# Shaping a minibinder against a photolyase/cryptochrome domain protein

The target is a photolyase/cryptochrome alpha/beta domain-containing protein from Protostomia: MSAGTITCRRNKKMTKRSIHWFRKGLRLHDNPALLAACENAVDVKPIFILDPWFASNARVGVNRWRFLLQTLQNLDQSLKKYNSRLHVVRGTPGEVFPELFKQWETTHLTFELDIEPYAKVRDAAVKALSEKSGVEVMTFVSNTLYDTEK

The starting binder has 73 residues: GKIYIGSPSNILAFMLLDMIERAIKKGDEKKDPRAIARAFYNLFYEGDEDEDPEEVIDKIEKRVEKILKKLEQ

The target's site combines strand residues, including Leu50 and Val88 to Arg90, with helices carrying Arg59, Trp65, Leu69 and Leu100. The binder meets it with an N-terminal loop and two helices. All structures and effects here come from computer prediction, and none is measured.

Each variant edits binder residues and is compared with the baseline, the best design so far.

## The N-terminal loop and first helix

What happens with Ile5 to Leu, Leu12 to Ile and Asp18 to Val?

Result: The combination is predicted to be strongly deleterious, leaving no reliable binding pose. In the baseline, Ile5 rests on target Val89 and Leu100, Leu12 on target Leu69, and Asp18 forms a salt bridge with target Arg90. Valine cannot pair charges, though any of these edits could be responsible.

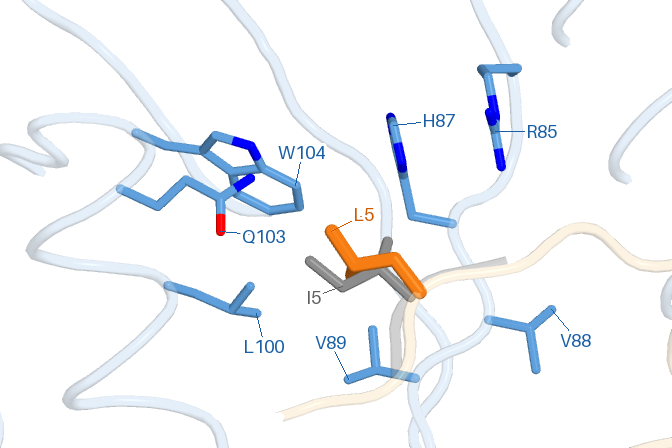
Ile5 to Leu near target Val89 and Leu100, with the old side chain gray, the new one orange and target residues blue. Here and below, any dashes link polar atoms that lie close in one sampled model; the text follows the consensus of the predictions, so the two can differ.

What about Phe14 to Leu alone?

Result: This edit is also predicted to be strongly deleterious. Phe14 lies against target Leu50, Val88 and Arg90, and with leucine the complex becomes uncertain. Hydrophobicity alone seems insufficient: a broad, flat ring probably covers this patch better.

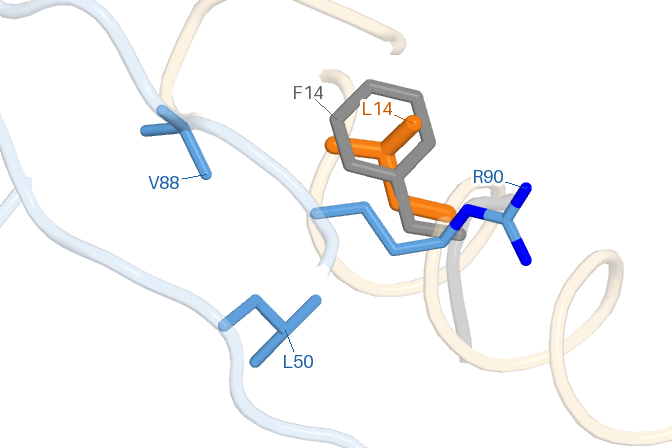
Phe14 to Leu beside target Leu50, Val88 and Arg90.

How do Pro8 to Leu, Phe14 to Ala and Asp18 to Glu fare?

Result: The predicted effect is severely deleterious, with no dependable placement. Pro8 normally contacts target Leu72, Gln73, Asp76 and Val88. Glutamate keeps Asp18's charge but reaches farther, while alanine removes Phe14's ring, a plausible but unisolated cause.

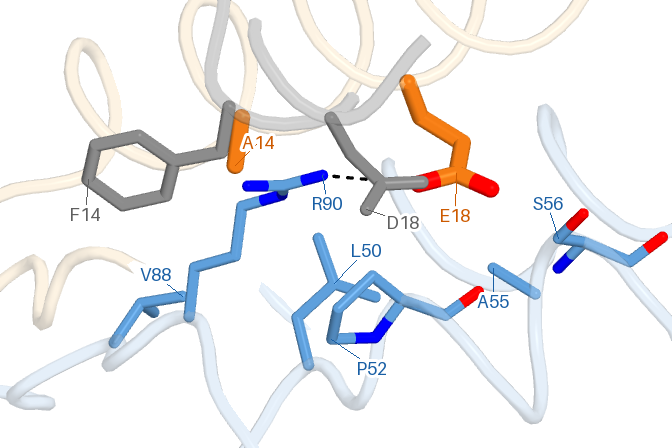
Asp18 to Glu and Phe14 to Ala near target Leu50, Pro52 and Arg90.

## The second helix and the strand-facing residues

What follows from Ser7 to Thr, Leu43 to Pro and Phe44 to Tyr?

Result: Together they are predicted to be strongly deleterious, and no trustworthy pose emerges. Ser7 and Leu43 only graze the baseline's target, but Phe44 sits against target Trp65. Proline may distort the second helix, or tyrosine's hydroxyl may suit that nonpolar contact poorly.

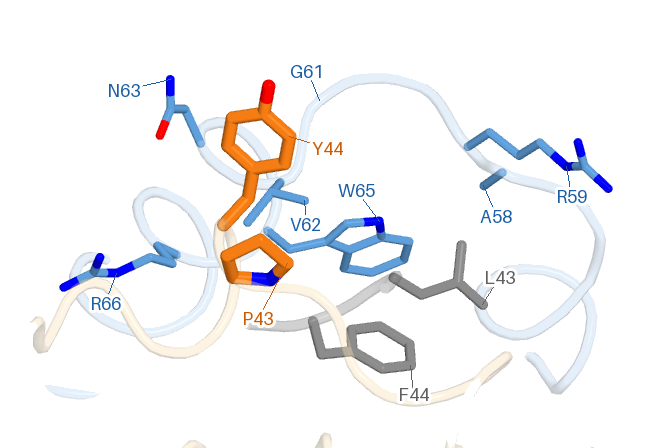
Phe44 to Tyr and Leu43 to Pro, overlaid on the earlier pose near target Val62 and Trp65.

And Phe14 to Ile, Leu17 to Ala and Phe44 to Ser?

Result: A strongly deleterious effect is predicted, again without a credible complex. All three side chains shrink, plausibly uncovering target Leu50, Val88, Arg90 and Trp65. Their separate costs are unknown.

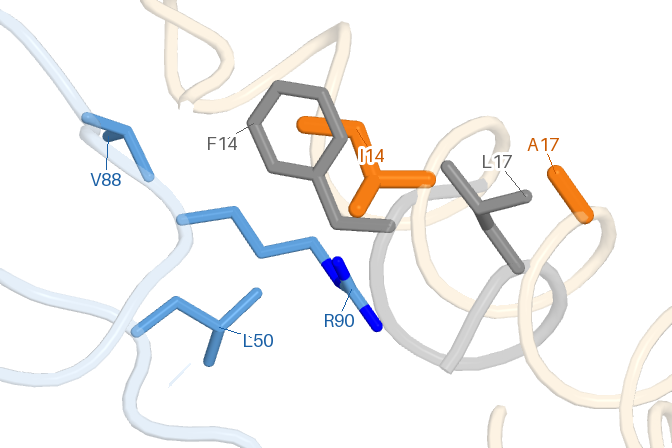
Phe14 to Ile and Leu17 to Ala beside target Leu50, Val88 and Arg90.

What does Ser7 to Met do?

Result: It is predicted to be deleterious. Like serine, methionine only skims target Arg85, Leu86 and Val88. Elsewhere, binder Asp48 gains a salt bridge to target Arg66, while binder Leu17 leaves target Arg90. The added bulk may shift the binder without buying any packing.

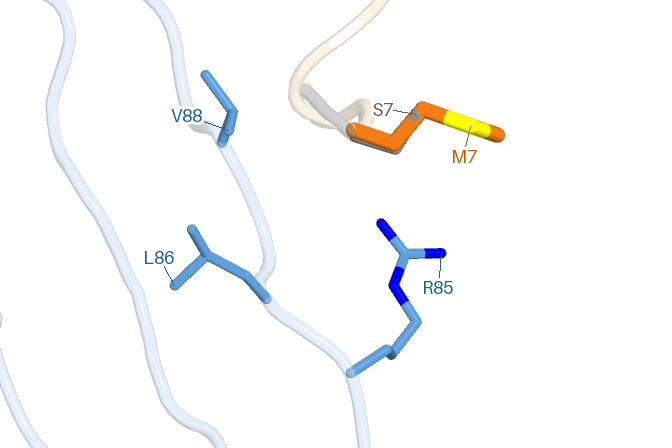
Ser7 to Met near target Arg85, Leu86 and Val88.

How about Leu43 to Ile?

Result: The swap is predicted to be neutral. Leucine brushes target Val62, and isoleucine brushes target Val62 and Trp65. Such light contact probably makes few demands on shape.

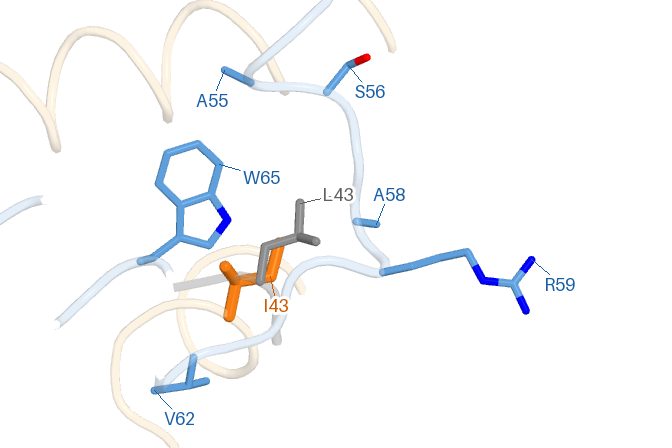
Leu43 to Ile near target Val62 and Trp65.

What comes of Ile5 to Glu, Phe14 to Leu and Leu43 to Asn?

Result: This set is predicted to be severely deleterious, and the pose becomes unreliable. Glutamate brings charge to a position facing nonpolar target Val89 and Leu100. However, Phe14 to Leu is highly damaging alone, so we learn little about the other edits.

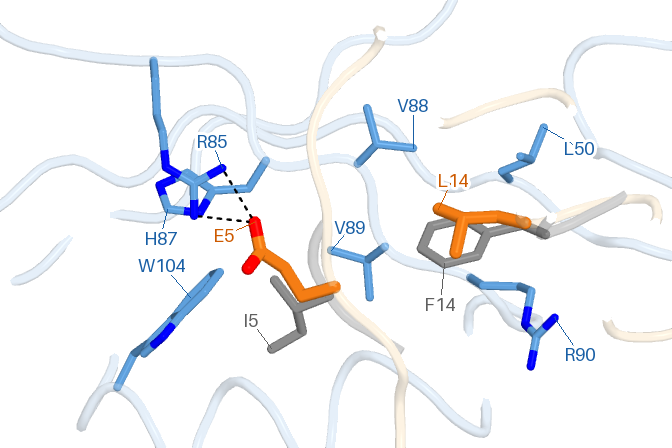
Ile5 to Glu and Phe14 to Leu near target Leu50, Val88, Val89 and Arg90.

## Along the loop and across the helices

What happens with Ile3 to Val, Pro8 to Ile and Arg22 to Glu?

Result: The variant is predicted to be beneficial, and all three edits enter the baseline. Val3 keeps target Glu95, Val96 and Glu99 but releases Val89 and Leu100. Ile8 retains Pro8's contacts except target Val88. Where Arg22 simply leaned on target Ser56, Glu22 hydrogen-bonds to it and forms a salt bridge with target Arg59.

The backbones of binder Gly1 and Lys2 also gain hydrogen bonds to target Glu95 and Arg90, respectively. Better charge matching and a reseated loop could both help, but no edit is isolated.

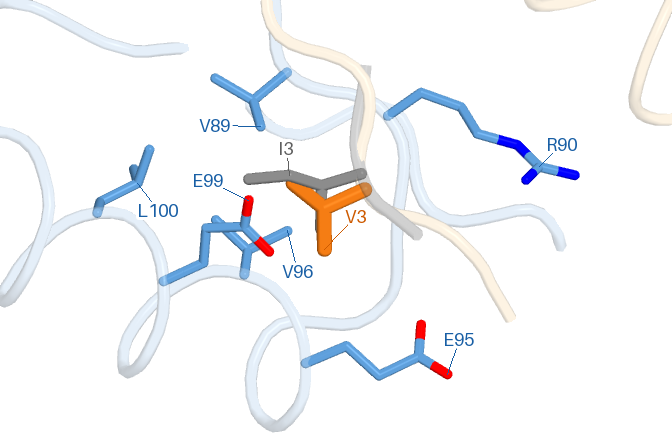
Ile3 to Val beside target Glu95, Val96 and Glu99.

What is the effect of Tyr4 to Pro?

Result: It is predicted to be strongly deleterious. Proline preserves both the packing and the backbone hydrogen bond with target Arg90, and binder Ile5 gains target Trp104. Yet the new bonds from binder Gly1 and Lys2 vanish, and Val3 loses target Glu95. Proline's constrained backbone may steer the terminus away.

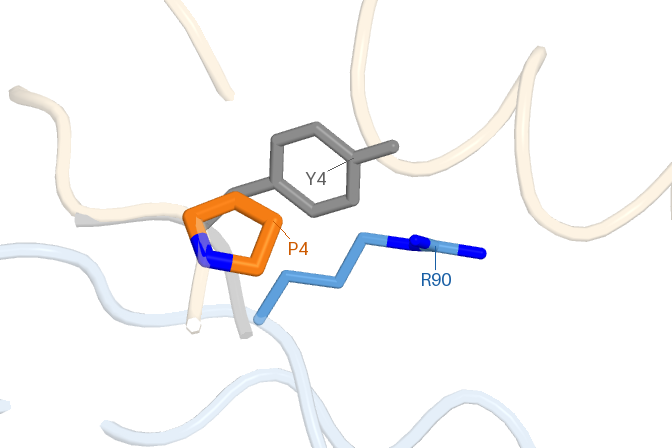
Tyr4 to Pro beside target Arg90.

And Tyr4 to Leu, Gly6 to Ala and Asp18 to Ile?

Result: The prediction is severely deleterious, with no convincing docked arrangement. Tyr4 and Asp18 both engage target Arg90, while Gly6's backbone hydrogen-bonds to target Arg85 and Val88. Losing the ring, losing the charge or crowding the glycine position could each contribute.

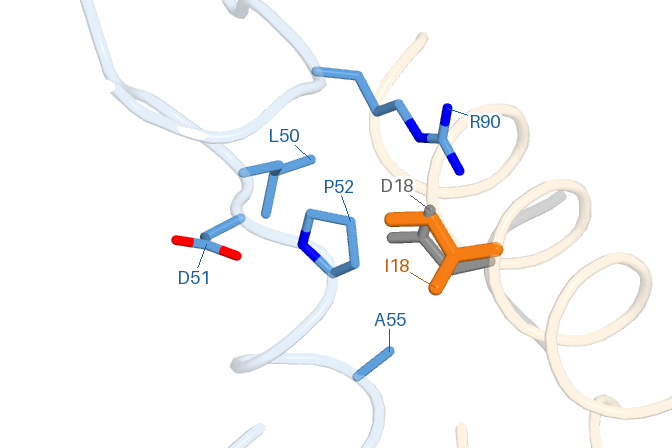
Asp18 to Ile, overlaid on the earlier pose near target Pro52, Ala55 and Arg90.

How do Phe14 to Tyr, Leu43 to Lys and Phe44 to Met compare?

Result: They are predicted to be deleterious. Tyr14 keeps phenylalanine's partners, and Met44 still meets target Trp65. Leu43 now packs against target Arg59 in the baseline, whereas lysine only grazes target Asn57, perhaps repelled by the arginine. Hydrogen bonds from binder Lys2 and Glu22 also disappear, so the cause remains open.

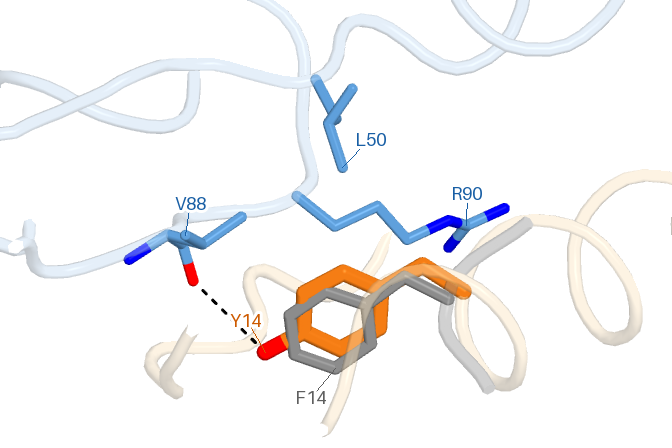
Phe14 to Tyr beside target Leu50, Val88 and Arg90.

What about Leu43 to Phe?

Result: A neutral effect is predicted. Phenylalanine takes over the contact with target Arg59, and binder Phe44 joins it, while binder Lys2 loses its bond to target Arg90. Position 43 appears to accept varied hydrophobic shapes.

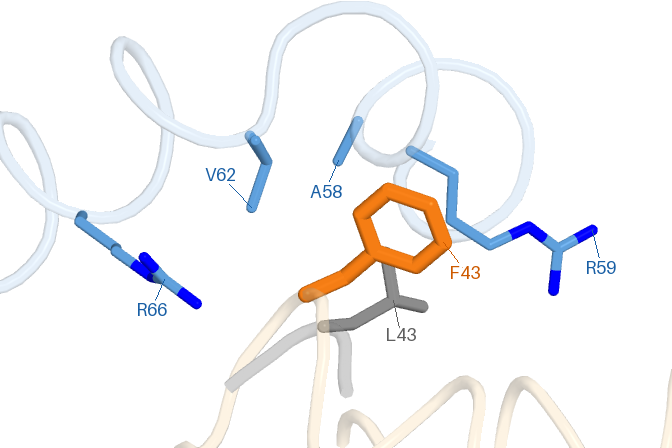
Leu43 to Phe near target Arg59 and Val62.

## Around the rim of the interface

What does Gly47 to Glu do?

Result: It is predicted to be neutral. Neither residue holds a lasting target contact. Binder Glu22 loses its links to target Ser56 and Arg59, but binder Lys26 also leaves that arginine's like charge. These changes may offset each other.

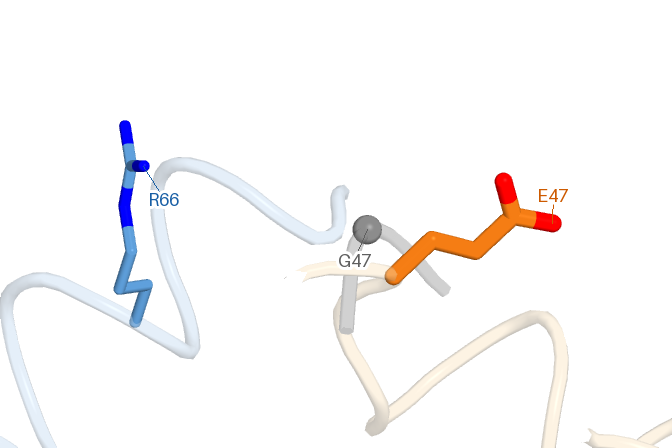
Gly47 to Glu near target Arg66.

What follows from Leu12 to Pro?

Result: The edit is predicted to be strongly beneficial and joins the baseline. By now Leu12 only grazes target Trp65, and proline makes no persistent contact, so the gain looks indirect. Binder Asp18 adds packing against target Arg90, binder Met19 settles onto target Ala55 and Arg59, and binder Lys26 moves clear of Arg59. Proline is often tolerated near a helix's start and may seat this one more favorably.

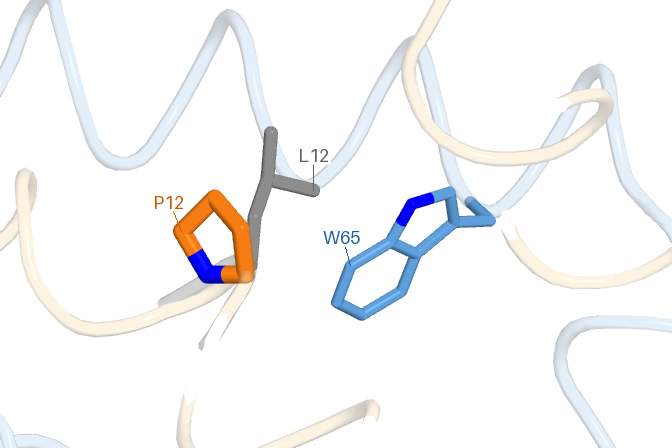
Leu12 to Pro near target Trp65.

How do Asp48 to Asn, Glu51 to Leu and Glu54 to Met fare?

Result: Removing these charges is predicted to be neutral, probably because none of the positions steadily contacts the target before or after. Binder Glu22 gains a hydrogen bond to target Ser56's backbone, while binder Tyr45 loses one to target Arg66.

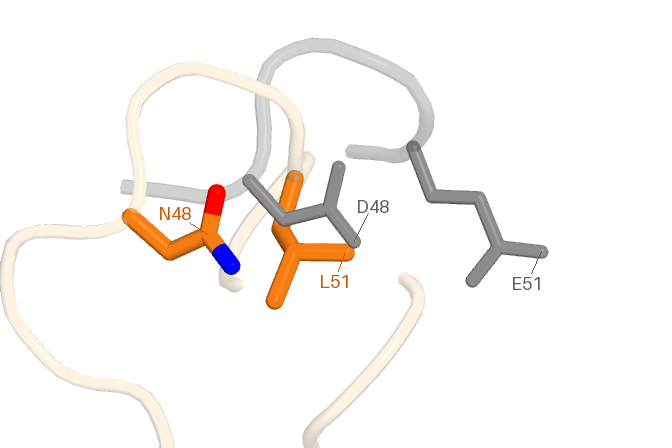
Asp48 to Asn and Glu51 to Leu, with no target residue close enough to draw.

And Glu61 to Met?

Result: This too is predicted to be neutral. Neither side chain engages the target from the third helix, and a new contact between binder Ile5 and target Trp104 brings no evident benefit.

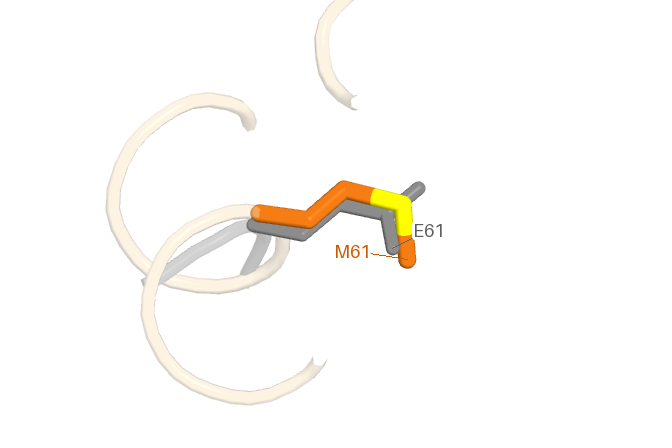
Glu61 to Met, with no target residue close enough to draw.

## The whole interface

The best design carries Ile3 to Val, Pro8 to Ile, Leu12 to Pro and Arg22 to Glu. It is predicted to improve greatly on the start, with a confidently modelled interface.

Its sequence is: GKVYIGSISNIPAFMLLDMIEEAIKKGDEKKDPRAIARAFYNLFYEGDEDEDPEEVIDKIEKRVEKILKKLEQ

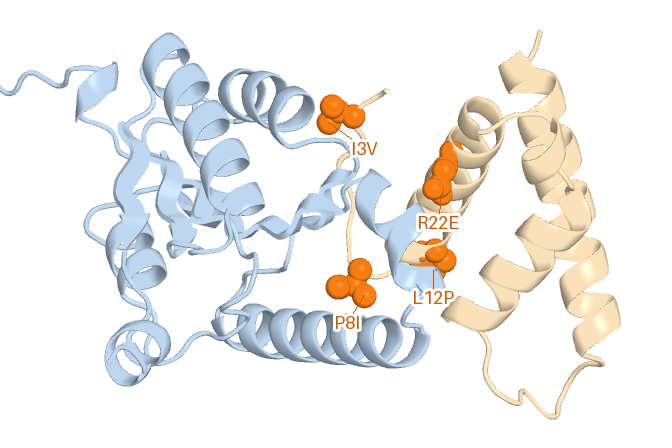
The final complex, with the target pale blue, the binder pale orange and changed side chains as orange spheres.

The predictions favor an extended binder loop that hydrogen-bonds to the target's strand through the backbones of Tyr4 and Gly6, with nonpolar Val3, Ile5 and Ile8 alongside. They favor phenylalanine at binder position 14, over target Leu50, Val88 and Arg90, and proline at 12.

In the model, binder Ile11, Met15, Leu43 and Phe44 surround target Trp65 with hydrophobic side chains. Acidic binder residues answer the target's arginines: Asp18 and Glu21 at Arg90, Glu22 at Arg59 and Glu46 at Arg66. Their individual worth is untested.

Among binder edits made alone, the predictions disfavor leucine at 14, proline at 4 and methionine at 7. They also hint that positive charge near target Arg59 is best avoided.